# Fitting a minibinder to 2-C-methyl-D-erythritol 2,4-cyclodiphosphate synthase

The surface covered by this binder runs along a helix of the target, where charged side chains flank a small nonpolar patch, and extends over neighboring strands and loops to the C-terminal tail. It belongs to 2-C-methyl-D-erythritol 2,4-cyclodiphosphate synthase, a bacterial enzyme of isoprenoid biosynthesis.

Target sequence: MKYKIGSGFDVHAFKEGDFLILCGVKIPFNKSFLAHSDGDVAIHALIDALLGSLCLGDIGELFPDTDPAFKNIDSRILLKKVYAQILEKGWNIGNIDLTIMAQAPALSPYKLEMRKNIAQDLNIELDQINIKATTTESLGFVGRKEGIAATATVLISQMALL

The starting minibinder had 74 residues and faced the target with its second and third helices.

Starting sequence: DYSGLTEKAKALLATAPGPGSPKGRIINNVVAKLLRVHKKVDSPEQKELIRKALRKYVKKHGLDQEILEEVINE

Backbone model:
Amino acid sequence: MKYKIGSGFDVHAFKEGDFLILCGVKIPFNKSFLAHSDGDVAIHALIDALLGSLCLGDIGELFPDTDPAFKNIDSRILLKKVYAQILEKGWNIGNIDLTIMAQAPALSPYKLEMRKNIAQDLNIELDQINIKATTTESLGFVGRKEGIAATATVLISQMALL
Amino acid sequence: DYSGLTEKAKALLATAPGPGSPKGRIINNVVAKLLRVHKKVDSPEQKELIRKALRKYVKKHGLDQEILEEVINE
Repeated sequence: MKYKIGSGFDVHAFKEGDFLILCGVKIPFNKSFLAHSDGDVAIHALIDALLGSLCLGDIGELFPDTDPAFKNIDSRILLKKVYAQILEKGWNIGNIDLTIMAQAPALSPYKLEMRKNIAQDLNIELDQINIKATTTESLGFVGRKEGIAATATVLISQMALL
Repeated sequence: DYSGLTEKAKALLATAPGPGSPKGRIINNVVAKLLRVHKKVDSPEQKELIRKALRKYVKKHGLDQEILEEVINE
């Protein structure tokens, strides 16, 4: 197999607070994520997509909420740990397509920095990471501003004999 | 293609079991990629994560661990 795909999905509810972390970017807002870590739902979806691409389970198995080593952890550290495992198994990152489902805040101004953070963490080029933001037209828990959802799709390629 | 690696790094790759064989080339492609990532990443924390992956992989596949330490501590 020269290529594999993975997909991930994650949701975090809001709590009282004054900023969000999404793809490693601190975004002013009138709420924060309710989470054991920094609550970076987009990076968590990406981690699950990467783990799924190699049948390595899910983020909860590798980084359980019951382990105090991961309390308040920067999710970019978790991403870098998973990237090292992908490399160790002989795979390269191909491309990534990430969707953030949020009624608020507006995410457009932050997309370039988000892409740069992920490209840096995974040692890929900017044209290998796309970020889409969408509302749900005020429908559902996203539309009621109860939380934010994210989904990620990744392609990985085997380090081939050249 | 290993042309961007230091001479010590190439010496490490030469210690793989059967380095010209198909299996040896796969092993050396992984080691070479990990070494390039180690050089390119800026954060000390990520460099350490890559060093840990290198040590585990080199030990698992029988490459020279002392040469690896020389390469990653240059």

All structures and binding outcomes here were predicted computationally, and none was measured. Each variant was built on the best design so far, called the template, and compared with it.

## Y57H

Y57, on binder helix 3, rested against the target's E88. Replacing it with histidine was predicted to improve binding greatly, and the variant became the template.

H57 hydrogen-bonded to both the side chain and backbone of E88, suggesting that the smaller ring placed its polar atoms better. The binder's salt bridge to E88 moved from K56 to K60, while its I50 and A53 gained contact with the target's A84 and E88, respectively.

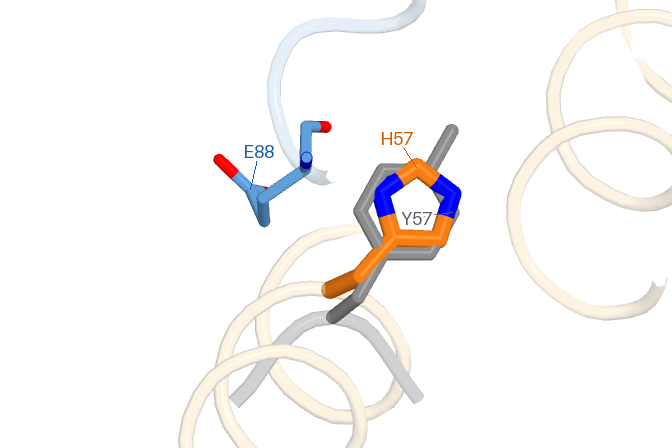
Y57H beside the target's E88, with the old side chain gray, the new one orange and the target blue. Dashes in these pictures mark polar contacts in a single prediction; the discussion ignores those that don't recur across predictions.

## A53K and K60R

Both edited helix 3 residues faced the target's E88, with A53 touching it and K60 pairing with its charge. The variant underperformed badly in silico and could not be placed reliably on the target. Lysine may have crowded a space suited to alanine, though arginine could also have been responsible.

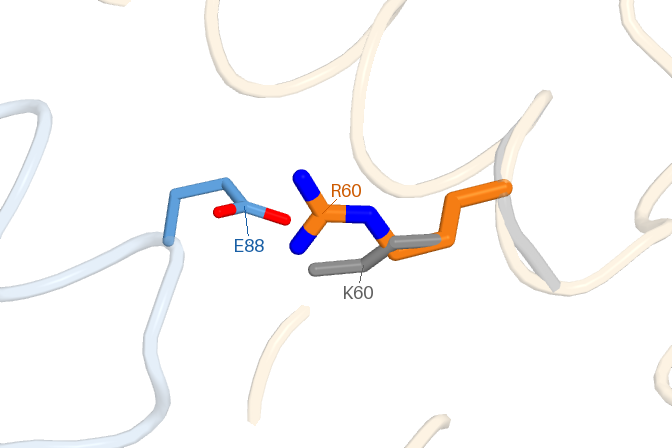
K60R near the target's E88, with the variant overlaid on the template's pose.

## L49F

L49, on helix 3, lay against the target's K80 and K81. Phenylalanine left predicted binding about the same, so the template stayed. The ring also reached the target's I77, but that added contact brought no evident benefit.

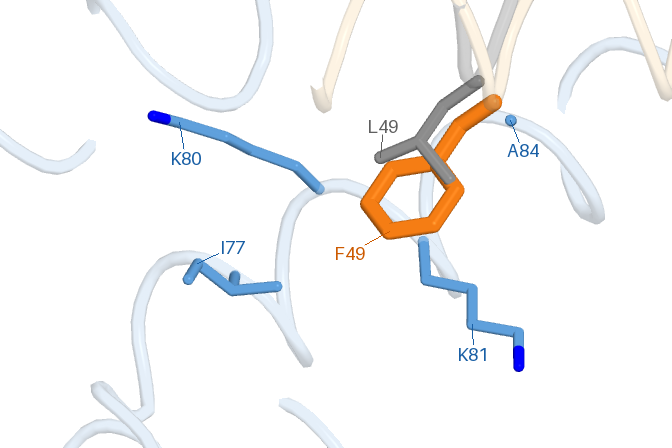
L49F among the target's I77, K80, K81 and A84.

## I26K and Q46H

I26, on helix 2, touched L161 in the target's tail. Q46, on helix 3, met the target's K80 and hydrogen-bonded to the backbone of D121. The variant roughly matched the template in silico and was set aside.

K26 still touched L161, and H46 kept both neighbors without the hydrogen bond. The binder's I50 lost contact with A84. These changes may have been minor or may have offset one another.

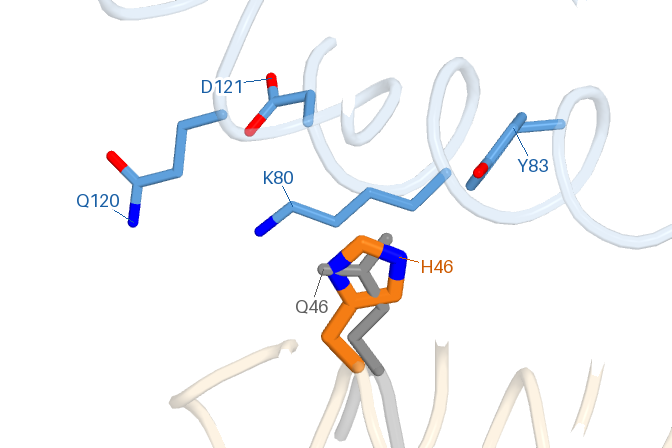
Q46H with the target's K80, Y83, Q120 and D121.

## K56Y

K56, on helix 3, still leaned on the target's E88. Tyrosine here was predicted to impair binding severely, leaving no dependable model of the complex. A rigid, neutral ring probably suited this acidic neighborhood less than a flexible, positive lysine.

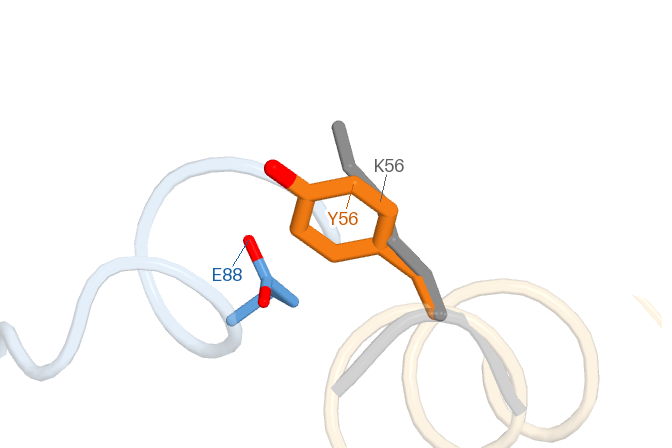
K56Y near the target's E88, with the variant superimposed on the template's pose.

## K33M and L34Y

These helix 2 neighbors both covered the target's L87, and K33 also reached M159. The variant underperformed the template by a wide margin in silico, and its position on the target was uncertain. Either the lost charge or the bulkier ring could have disturbed the fit.

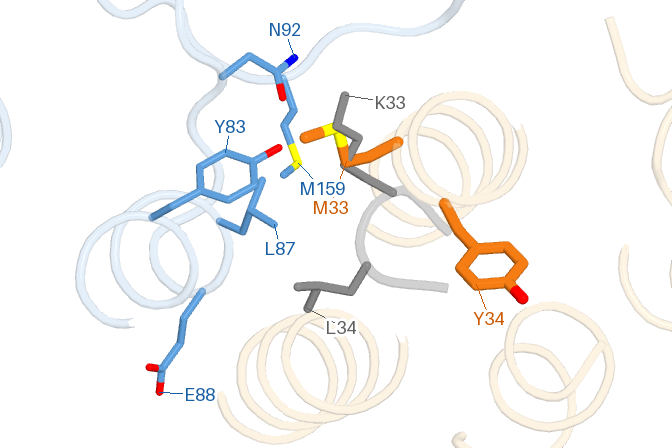
K33M and L34Y with the target's Y83, L87, E88, N92 and M159.

## N29V, K33M and K60R

N29, on helix 2, hydrogen-bonded to the backbone of the target's A160. The binder's K33 lay across L87 and M159, and its K60 paired with E88. Editing all three was predicted to impair binding sharply, and no convincing complex emerged. K33M and K60R had each appeared in another heavy loss, which made both suspect, but neither was tested alone.

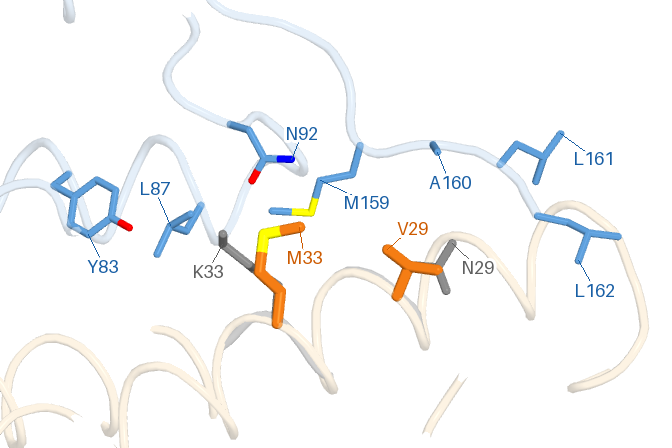
K33M and N29V overlaid on the template's pose, with the target's Y83, L87, N92, M159, A160, L161 and L162.

## V37L and A53L

V37, on helix 2, touched the target's L87, while A53, on helix 3, touched E88. With leucine at both sites, the variant underperformed heavily in silico. No binding arrangement could be trusted, possibly because extra bulk at one or both positions held the binder away from the target helix.

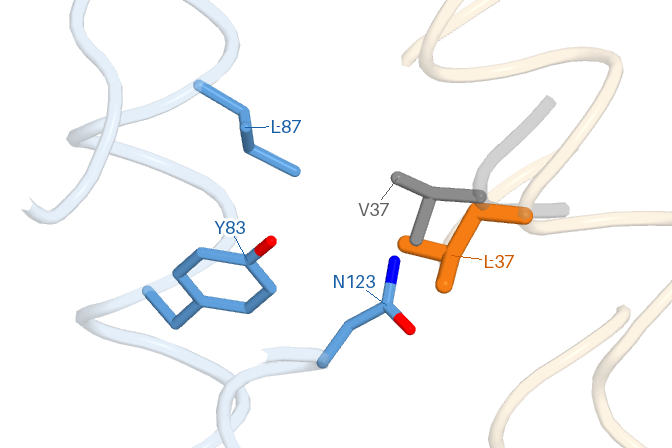
V37L with the target's Y83, L87 and N123.

## N29A and L49F

In the template, N29 bonded to the target's A160 backbone, and L49 sat against K80 and K81. This pair of edits outperformed the template in silico, and both were carried forward.

A29 only grazed the target's M159 and A160, while F49 again reached I77. Since L49F alone had been neutral, the gain pointed to N29A, by itself or together with the ring. A smaller side chain may have let the tail settle more comfortably.

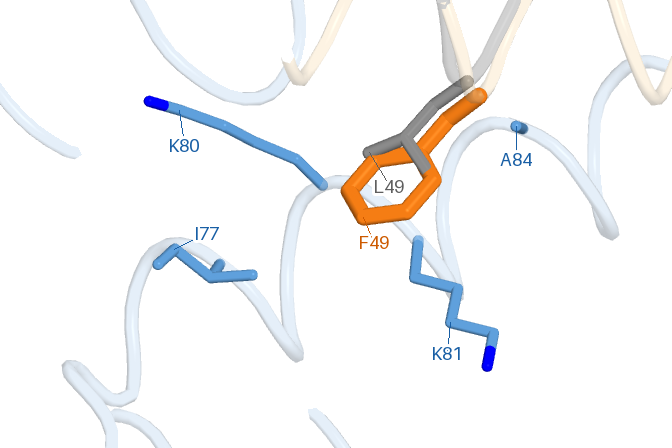
L49F in the double variant, with the target's I77, K80, K81 and A84.

## I50V

I50, on helix 3, made contact with the target's A84. Shortening it to valine was predicted to impair binding. V50 scarcely reached A84, so the missing carbon probably left a gap in the nonpolar packing.

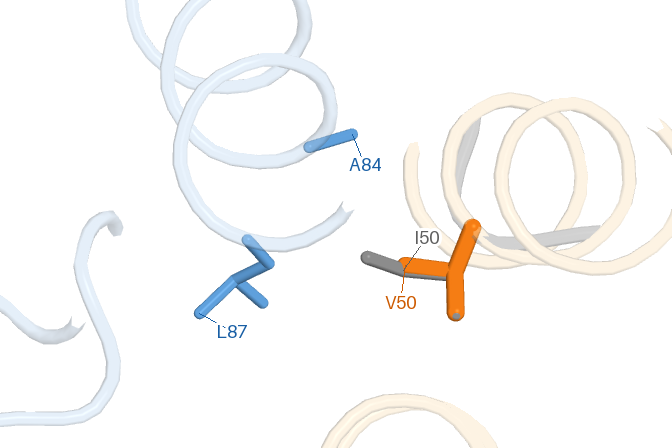
I50V opposite the target's A84 and L87.

## I26R

I26 lay beside the target's L161. Arginine outperformed it in silico and joined the template.

R26 kept that contact, while the binder's R25 now touched L161 and hydrogen-bonded to the backbone of L162. Arginine may have helped seat the tail along helix 2. Lysine had brought no such gain, although it was tried only alongside Q46H.

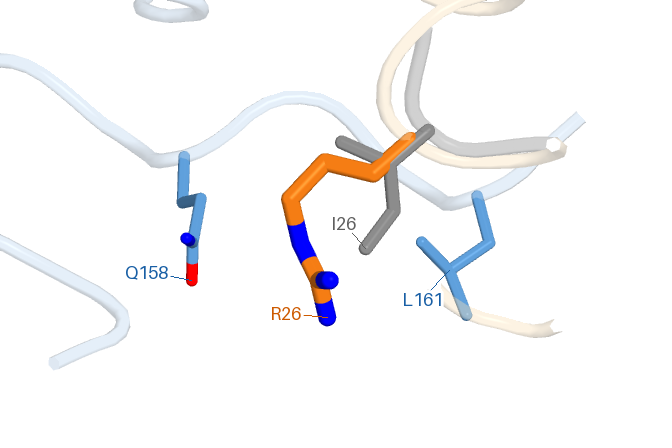
I26R with the target's Q158 and L161.

## P22E

P22, on helix 2, only brushed the target's L161. Glutamate made no appreciable difference to predicted binding and was not kept. E22 met L161 more fully, apparently to little effect.

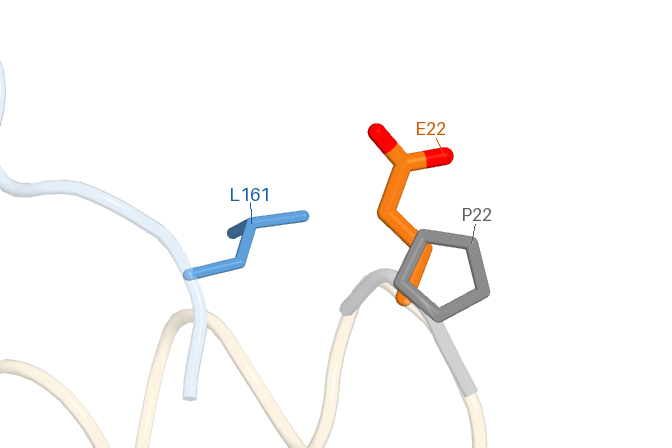
P22E beside the target's L161.

## Y2G

Y2, in a loop at the binder's N-terminus, touched the target's L162. The glycine variant ran about level in silico, so the template was unchanged. G2 made no lasting contact, but the binder's R26 and N28 picked up the target's Q158 and L162, respectively, perhaps compensating.

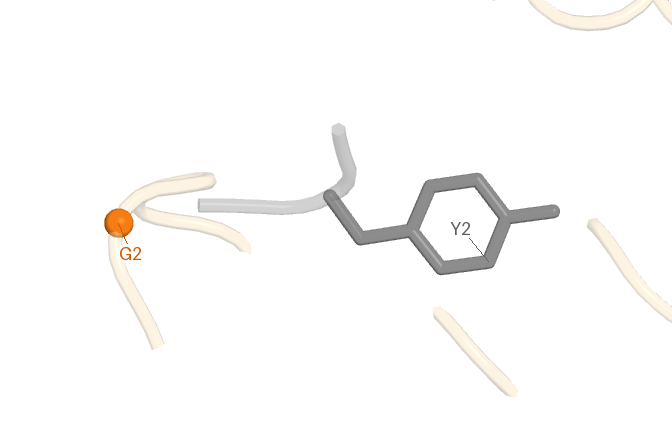
Y2G, with the old binder laid onto the new pose and no target residue near enough to draw.

## H57F

H57 held the target's E88 through hydrogen bonds. Phenylalanine underperformed it in silico.

F57 still touched E88 but could not form those bonds. The salt bridge reverted from the binder's K60 to K56, and its A53 lost contact with the target's A84. Tyrosine had behaved similarly, suggesting that histidine's ring nitrogens mattered more than aromatic packing.

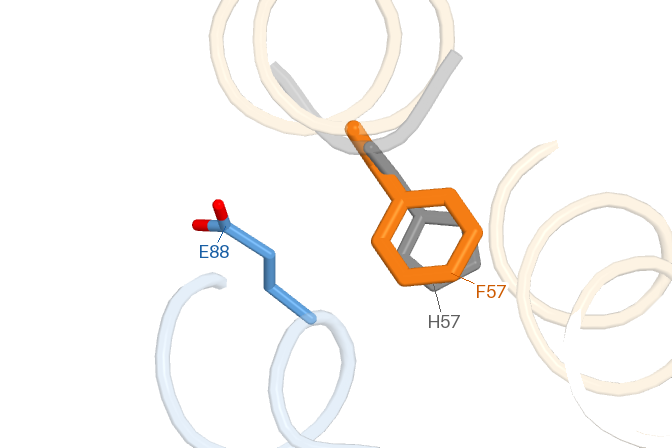
H57F beside the target's E88.

## P22E, S43D and K52E

P22 skimmed the target's L161, and S43, in the loop before helix 3, skimmed K80. K52, on helix 3, had no consistent target partner. Together, the edits were predicted to improve binding, and all were kept.

D43 formed a salt bridge with K80, E22 met L161, and the binder's N28 reached L162, while E52 still lacked a partner. P22E alone had been neutral, so the new charge pair was a plausible cause, though no variant isolated it.

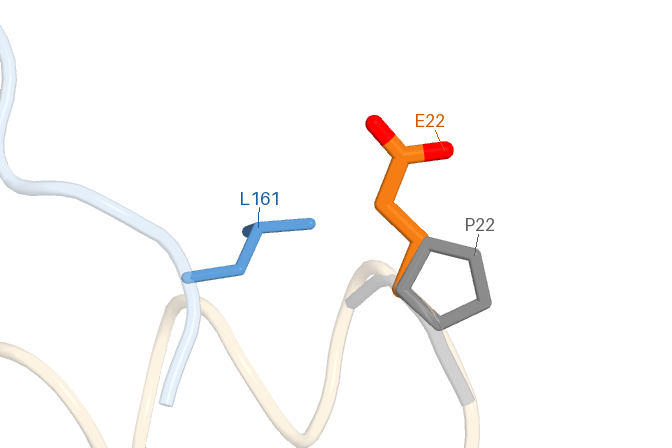
P22E in the triple variant, beside the target's L161.

## N28R and F49W

N28, on helix 2, rested on the target's L162, and F49 spanned I77, K80 and K81. Enlarging both gave a variant that underperformed in silico.

R28 gained a hydrogen bond to the L162 backbone as the binder's R25 lost one. W49 kept the same neighbors, but the binder's A32 and E45 lost L162 and I77, respectively. Either larger side chain may have displaced useful contacts.

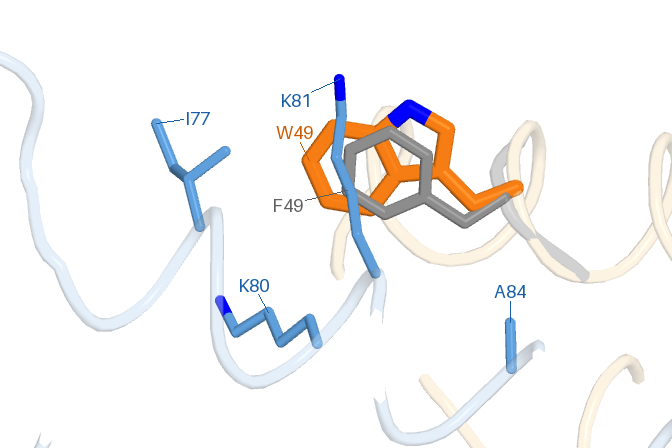
F49W with the target's I77, K80, K81 and A84.

## The best design

The best design carried P22E, I26R, N29A, S43D, L49F, K52E and Y57H. It far outperformed the start in silico, with a confidently modelled interface.

Final sequence: DYSGLTEKAKALLATAPGPGSEKGRRINAVVAKLLRVHKKVDDPEQKEFIREALRKHVKKHGLDQEILEEVINE

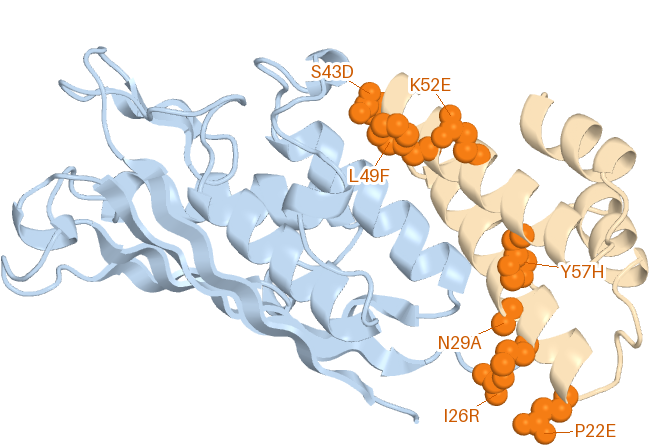
The final complex, with the target pale blue, the binder pale orange and side chains that differ from the start as orange spheres.

## What this target wants

Around the target's E88, the predictions favored a hydrogen-bonding histidine at binder position 57, supported by lysines at 56 and 60. Over the nonpolar patch of A84, L87 and M159, they favored retaining the binder's V30, K33, L34, V37, I50 and small A53, although only I50 was tested alone.

Near the target's K80, the preferred design had an acid at 43 and phenylalanine at 49. Along the target's tail, it had arginine at 26 and alanine at 29, with the binder's R25 holding the backbone of L162.

The predictions argued against tyrosine or phenylalanine at 57, tyrosine at 56, a shorter side chain at 50, and combinations that added bulk opposite L87 and E88. Extra contact at the edges did not by itself ensure better predicted binding.